The target was a bacterial CMP/dCMP-type deaminase domain-containing protein.

Target sequence: MEQKLFQAAKVFMESRYPTGWGGVAALATESGKILISVAPETGNDALSLCMEVGACLEAHKINEKITHSLCICRESEHSNILILTPCGICQERLSYWGGDVLVAVSTAENKLLFKPLRELMPYHWSIVNGVQL

Starting antibody Fv (chains numbered sequentially, with residues prefixed H: for heavy, L: for light and unprefixed for the target): VH: DVQLQESGPSLVKPSQTLSLTCSVTGDPDKVHRLSWIRKFPGNRLEYMGYVISEEYIIYNPSLKSRISITRDTSKNQYYLDLNSVTTEDTATYYCANTAGTYWGQGTLVTVSA VL: DIVLTQSPATLSVTPGNSVSLSCRASQSIRGFLHWYQQKSHESPRLLIKYATTRVSGIPSRFRGRGRGTRFRLSINSVETEDFGMYFCQQSYSSSYTFGGGTKLEIK

This is the structural model for those sequences.
């Protein structure tokens, strides 16, 4: 699934953003579906949406659990594809599906590496309400 | 078209290790998370553990000291080892994808002296 | 661990009548509850995922509802092939658990 997810994100990014900056999120569900989403750039940071949001909403609409999340970007068609750790807001959104969600993380080698979401949030605030990731 | 099949011994002596294999045939991407579940006499089901990736396995806390789940990707096989078994481990053992849509037929393992 | 309590333990029904099976969670599991049927000598069969969504191929007489701590499985106009065990299962916590089951039998 991990390599399949990366390849799906890459193919879509090259098609949707053939030149210049491109960024894509690809999420996998429990049934093996791959959900691709992108986000518009906004001039107001309060209106910014993470690339994952579209696929998160689609997963909830079809009532399926997210198992994997991957974000990639590149500065241009001549740049290396970078794997991005989800930001804190996206980590919180993904936590709806629990700490077992595997998220692709940034590494110094820029390798395809997935970690359980709970490892990114080891002190998640929900524990005060009796909820562990 | 995915098929799951459990295999292993049907009789294990107390204190020994129960070892089972789940063989996956068909598209392995449709079974990317695999679970082991057992059914006791009296129709009680217990979730034993599941594989979320090659490096990450979730175990039932009550079994954590004596359970191991491993995978051989080259053979499309998953393995269950349960150490130090007692007669209370007598059950029908199933493998299933974690989504619950594909199940093996189950294998009865009896723990008896 | 999240405890799922199913009631009743046994439910006797005449075919053609409707029934409702209960599953109660010891804490909120939001919508992360699933319903299985298991007949004698068969593997469990997933009926309803995520409290309300019927799995492909499941007859429309099966209906799931509920959220939080209280869930129900309804079977409208029970048919003879519906007799067997019914289990709920939660996937809210990483420690998945099953309910104790409800036996549906002919009256």
């Amino acid at each position: 699934m991990e390599q399949k997810l990366f390849q799906a994100a890459k193919v879509f990014m090259e098609s949707r953003y053939p030149t210049g900056w491109g960024g894509v999120a690809a999420l996998a569900t429990e049934s093996g579906k791959i959900l691709i989403s992108v986000a518009p750039e906004t001039g107001n940071d309060a209106l910014s949406l993470c690339m994952e949001v579209g696929a998160c909403l689609e997963a909830h609409k079809i009532n399926e659990k997210i198992t994997h999340s991957l974000c990639i970007c590149r500065e241009s068609e001549h740049s290396n594809i970078l794997i991005l750790t989800p930001c804190g807001i996206c980590q919180e959104r993904l936590s709806y599906w629990g700490g077992d969600v595997l998220v692709a993380v940034s590494t110094a080698e820029n390798k395809l590496l997935f970690k359980p979401l709970r490892e990114l949030m080891p002190y998640h605030w929900s524990i005060v309400n009796g909820v562990q990731l | 078209d995915v098929q799951l099949q459990e295999s292993g011994p049907s009789l294990v002596k107390p204190s020994q290790t129960l070892s089972l294999t789940c063989s996956v045939t068909g598209d392995p991407d449709k079974v990317h998370r695999l679970s082991w579940i057992r059914k006791f006499p009296g129709n009680r089901l217990e979730y034993m553990g599941y594989v979320i990736s090659e490096e990450y396995i979730i175990y039932n806390p009550s079994l954590k000291s004596r359970i191991s789940i491993t995978r051989d990707t080259s053979k499309n096989q998953y393995y269950l080892d349960l150490n130090s078994v007692t007669t209370e481990d007598t059950a029908t053992y199933y493998c299933a994808n974690t989504a619950g849509t594909y199940w093996g037929q189950g294998t009865l393992v009896t723990v008896s002296a | 661990d999240i405890v799922l309590t199913q009631s009743p333990a046994t439910l006797s029904v005449t075919p053609g009548n409707s029934v409702s099976l209960s599953c109660r969670a010891s804490q909120s599991i939001r919508g992360f509850l699933h319903w299985y049927q298991q007949k004698s000598h068969e593997s469990p069969r997933l009926l309803i995922k995520y409290a309300t969504t019927r799995v492909s191929g499941i007859p429309s007489r099966f209906r799931g509802r509920g959220r939080g701590t209280r869930f129900r499985l309804s079977i409208n106009s029970v048919e003879t092939e519906d007799f067997g065990m019914y289990f709920c299962q939660q996937s809210y916590s990483s420690s998945y658990t099953f309910g104790g089951g409800t036996k549906l039998e002919i009256k």

All structures were computed, and the effect of each substitution was inferred from these predictions rather than measured.

In the first trial, L:F32W/L:S91D was predicted to make the antibody bind better. In CDR-L1, the larger indole kept the phenylalanine's contacts with Y96 and W97 and also reached K65. In CDR-L3, aspartate turned a glancing contact with K65 into a salt bridge. Engaging this lysine with both ring and charge plausibly outweighed the loss of the bridge between L:K49 and E64. The variant became the reference, the design on which further trials were built and judged.

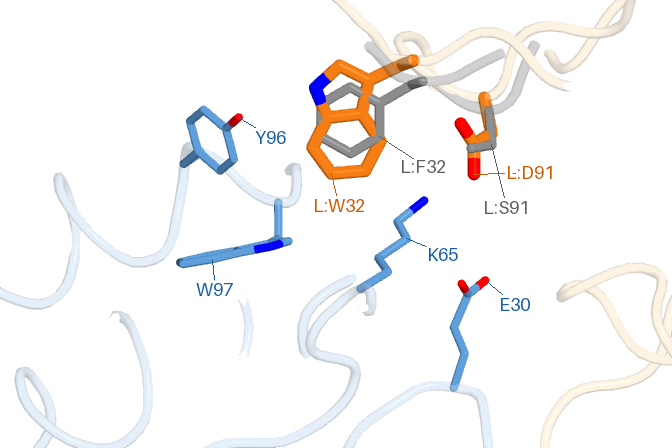
L:F32W/L:S91D beside E30, K65, Y96 and W97, with old side chains gray, new ones orange and target residues blue. Here and below, any dashes link polar atoms that lie close in one sampled model; some don't hold up in repeat predictions, and the text doesn't count them.

Predicted affinity following H:R33L/H:Y56I turned out far lower. H:R33 in CDR-H1 had hydrogen-bonded to the backbone of T67 and D100, while H:Y56 in CDR-H2 had hydrogen-bonded to K115 and rested against P116. Neither aliphatic replacement could form such bonds, but the variant could not be placed reliably on the target, so its contacts remained unknown.

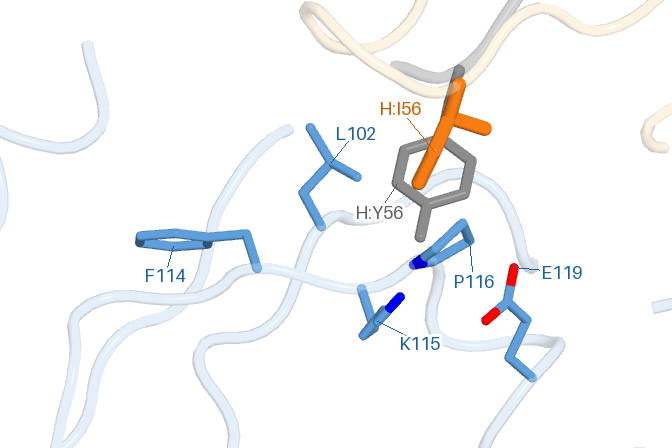
H:Y56I with L102, F114, K115, P116 and E119.

Modelled binding by the H:Y56D/L:T53K variant trailed that of the reference. The aspartate still met P116, but lost the bond to K115 and brought negative charge near E119. In CDR-L2, lysine traded threonine's hydrogen bond to N63 for one to the I62 backbone and a salt bridge with E64. Despite further light-chain gains, H:H32 parted from E30 and T67, suggesting a net cost on the heavy-chain side.

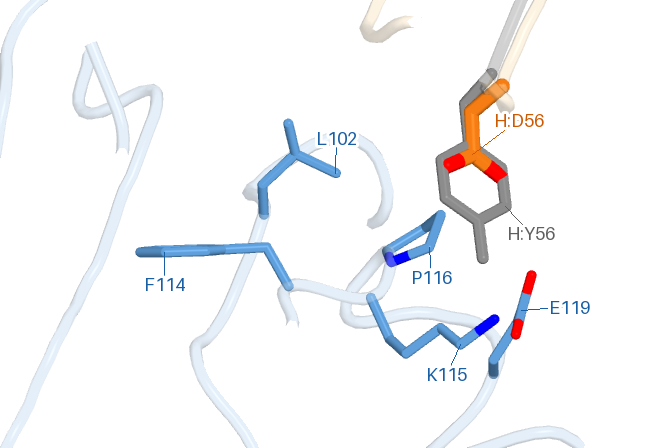
H:Y56D with L102, F114, K115, P116 and E119.

With H:I52V/L:W32M, affinity was expected to decrease. Valine in CDR-H2 stayed against D100 and added L102, whereas methionine kept Y96 but gave up K65 and W97. The missing broad aromatic face was the likelier cause.

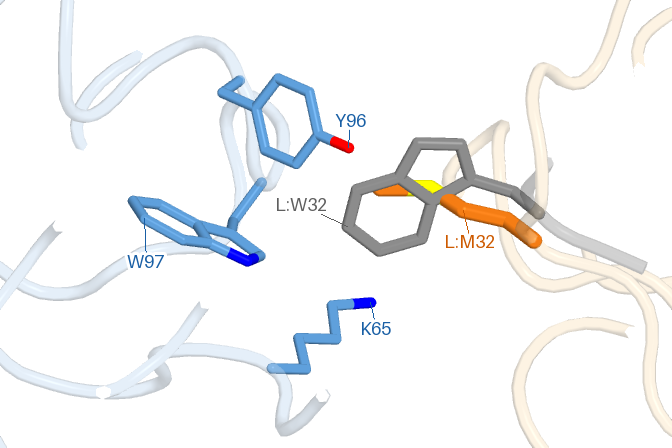
L:W32M with K65, Y96 and W97.

H:R33M/H:A99P made the antibody bind far worse in the prediction, and no dependable arrangement of the complex emerged. Methionine lacked the guanidinium that bonded to the target backbone, while proline may have constrained CDR-H3, where alanine had lain against E30. A similar collapse after both arginine replacements suggested an anchoring role, although neither was tested alone.

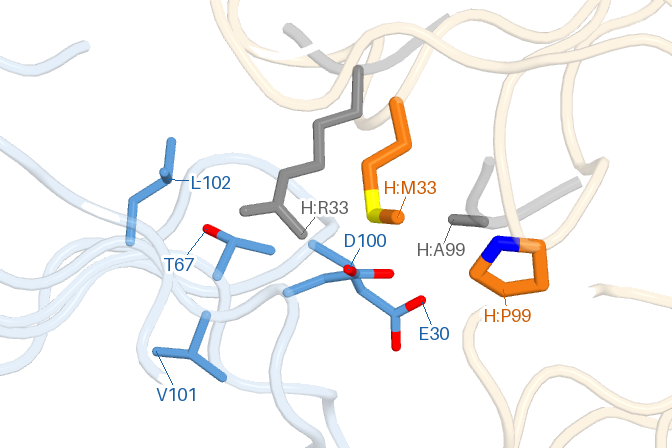
H:R33M/H:A99P with E30, T67, D100, V101 and L102.

Computed affinity following H:Y50F/L:S94E was far lower. Without its hydroxyl, the CDR-H2 ring lost its hydrogen bond to D100 and only grazed that residue. The CDR-L3 serine had lightly touched D100 and R118, and glutamate merely brushed R118, forming no salt bridge. L:Y50 also lost its bond to E30. Polar contacts were thus surrendered without evident compensation.

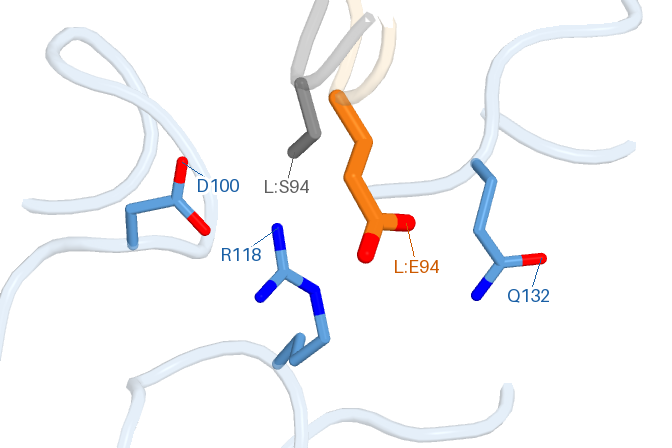
L:S94E with D100, R118 and Q132.

Predicted binding by the H:H32L/L:Y96Q variant fell short of the reference. The CDR-H1 histidine had contacted E30 and hydrogen-bonded to T67, but leucine met only M1. In CDR-L3, glutamine failed to keep tyrosine's hydrogen bond to K65 or find another lasting partner. Either loss could have explained the decline.

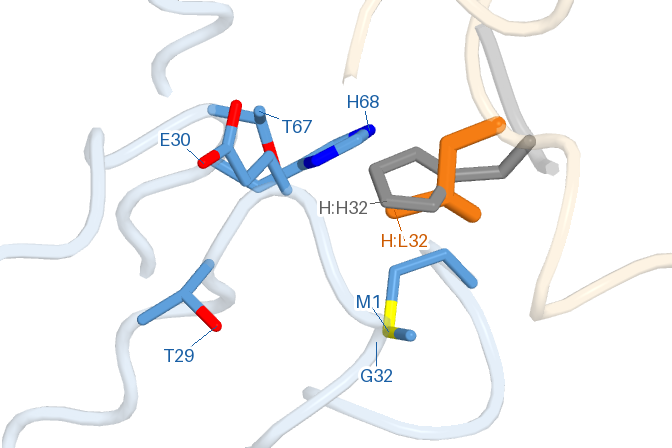
H:H32L with M1, T29, E30, G32, T67 and H68.

With L:Y50F/L:Y92H, affinity was expected to increase. The CDR-L2 ring remained against N63 but lost its hydrogen bond to E30, which bonded instead to H:T98 in CDR-H3. Histidine in CDR-L3 abandoned tyrosine's contact with V131, and L:R30 no longer lay against Y96. The change of partner at E30 may have helped, but the contacts did not clearly explain the gain. Both substitutions were carried into the new reference.

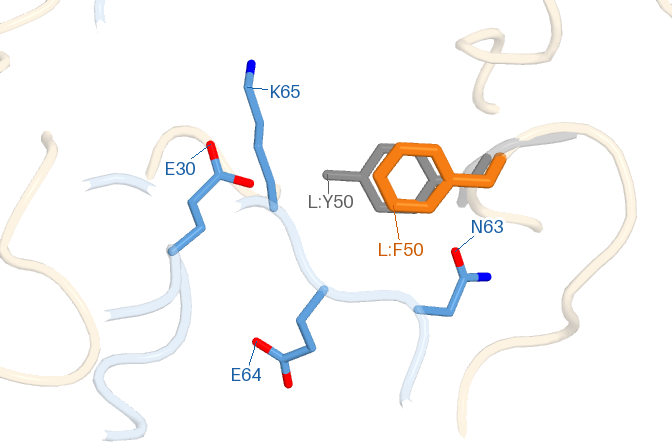
L:Y50F with E30, N63, E64 and K65.

L:W32F/L:D91S, which restored the starting residues, was predicted to make binding far worse. Phenylalanine held Y96 and W97 but not K65, and serine forfeited the salt bridge to that lysine. The bond from H:T98 to E30 also disappeared. Relief of the like-charge proximity between L:D91 and E30, a restored bridge from L:K49 to E64 and contact between L:F50 and K65 evidently did not compensate. The reversal supported the pair's value without separating its members.

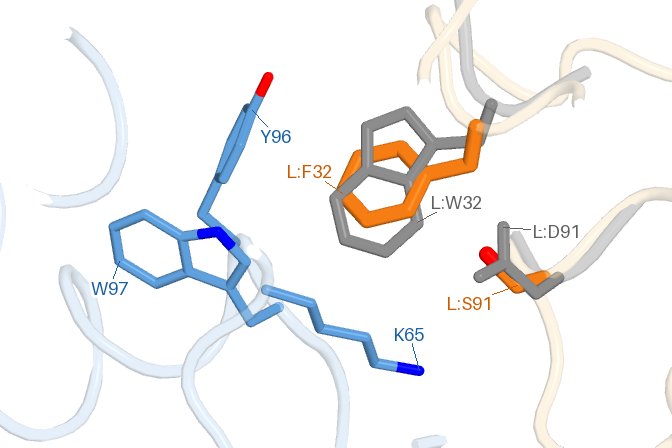
L:W32F/L:D91S with K65, Y96 and W97.

Modelled affinity following H:H32L/L:W32L proved far lower. The heavy-chain leucine preserved contact with M1 and E30 but could not hydrogen-bond to T67. The light-chain leucine only skimmed Y96, leaving K65 and W97, and H:T98 lost its bond to E30. Added packing elsewhere against D100 and Y96 was apparently a poor exchange.

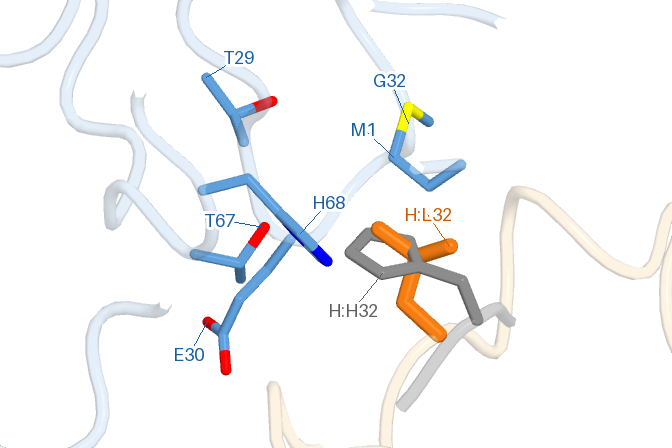
H:H32L with M1, T29, E30, G32, T67 and H68.

Computed binding by the H:I52L/H:Y56L variant lagged behind the reference. H:L52 lay against D100 as isoleucine had, and H:L56 retained P116 but offered K115 no hydrogen bond. That bond, also missing with aspartate at this position, seemed the likelier loss.

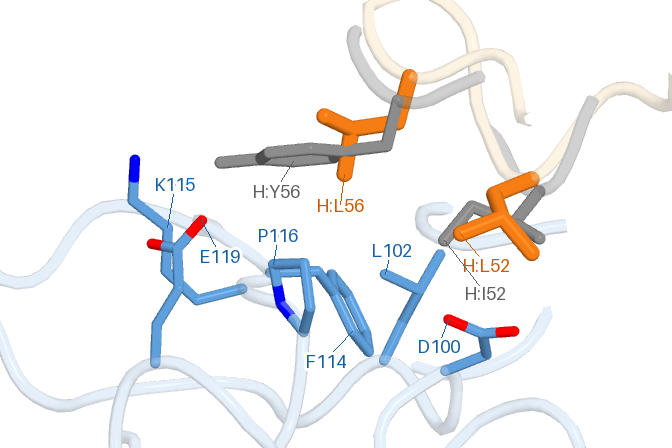
H:I52L/H:Y56L with D100, L102, F114, K115, P116 and E119.

With L:W32L/L:K49G, affinity was expected to drop sharply. Leucine again made only marginal contact with Y96, and glycine removed the framework lysine's hydrogen bond to the N63 backbone. L:F50 gained contact with K65, but H:T98 released E30. Every smaller residue tried in place of L:W32 had lost K65, suggesting that the indole's reach mattered.

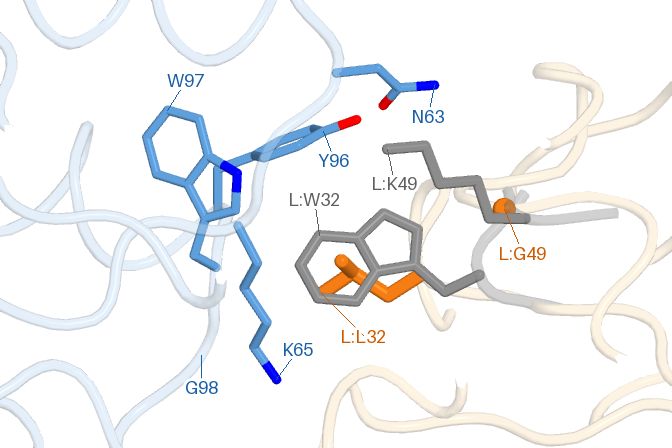
L:W32L/L:K49G with N63, K65, Y96, W97 and G98.

H:H32S/L:S94L was predicted to make the antibody bind far worse. Serine, though polar, seemed too short to replace histidine, losing M1 and scarcely reaching E30 and T67. Leucine only brushed R118. H:R33 gained a salt bridge with D100, but H:T98 again lost its bond to E30.

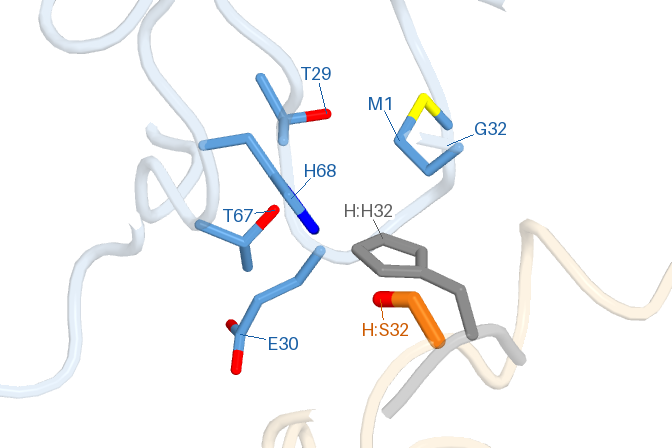
H:H32S with M1, T29, E30, G32, T67 and H68.

Predicted affinity following H:I52L/H:I57A turned out higher, and this variant became the reference. Leucine kept the contact with D100, while neither isoleucine nor alanine at H:57 engaged the target steadily. The contacts did not account for the gain, although a subtle adjustment of CDR-H2 was possible. The result strengthened the inference that H:Y56L had caused the earlier setback with H:I52L.

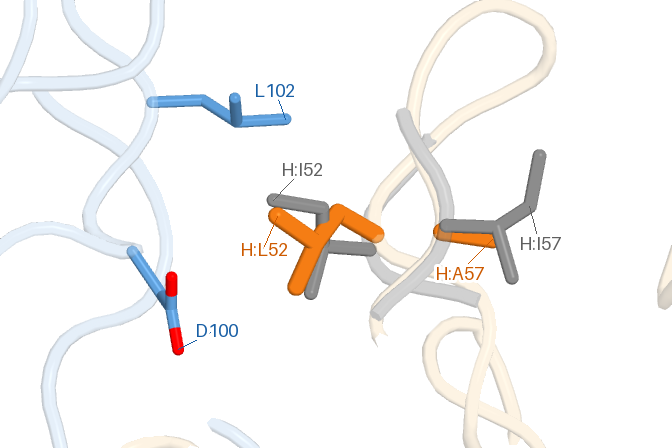
H:I52L/H:I57A with D100 and L102.

This was the best design overall. It carried H:I52L/H:I57A and L:F32W/L:Y50F/L:S91D/L:Y92H, had a confidently modelled interface and was predicted to bind far better than the starting antibody.

Final sequence: VH: DVQLQESGPSLVKPSQTLSLTCSVTGDPDKVHRLSWIRKFPGNRLEYMGYVLSEEYAIYNPSLKSRISITRDTSKNQYYLDLNSVTTEDTATYYCANTAGTYWGQGTLVTVSA VL: DIVLTQSPATLSVTPGNSVSLSCRASQSIRGWLHWYQQKSHESPRLLIKFATTRVSGIPSRFRGRGRGTRFRLSINSVETEDFGMYFCQQDHSSSYTFGGGTKLEIK

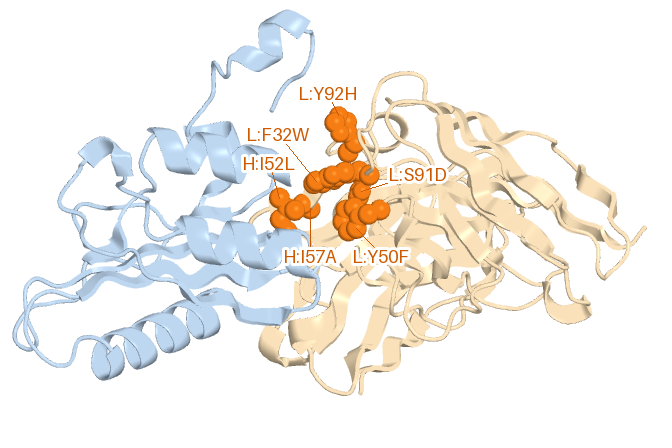
The whole final complex, with the target pale blue, the binder pale orange and side chains that differ from the start as orange spheres.

The predictions favored a binder that surrounded K65 with complementary groups: a carboxylate at L:91, a tyrosine hydroxyl at L:96 and a broad indole at L:32 that also covered the target's Y96 and W97. Nearby, N63 was served by phenylalanine at L:50 and hydrogen bonds from L:K49 and L:T53.

On the heavy chain, they favored polar side chains with enough reach: arginine at H:33 for the T67 and D100 backbone, histidine at H:32 for T67, and tyrosines at H:50 and H:56 for D100 and K115. The best design also paired H:T98 with E30 and H:D29 with K4, set leucine at H:52 against D100, and kept a small serine at L:94 that hydrogen-bonded to D100 and R118.

The predictions disfavored shrinking L:W32, exchanging the heavy chain's hydrogen-bonding residues for purely hydrophobic ones, enlarging L:S94 and placing an acid near E119. Because substitutions were always tested in pairs, these preferences for individual positions remained inferences.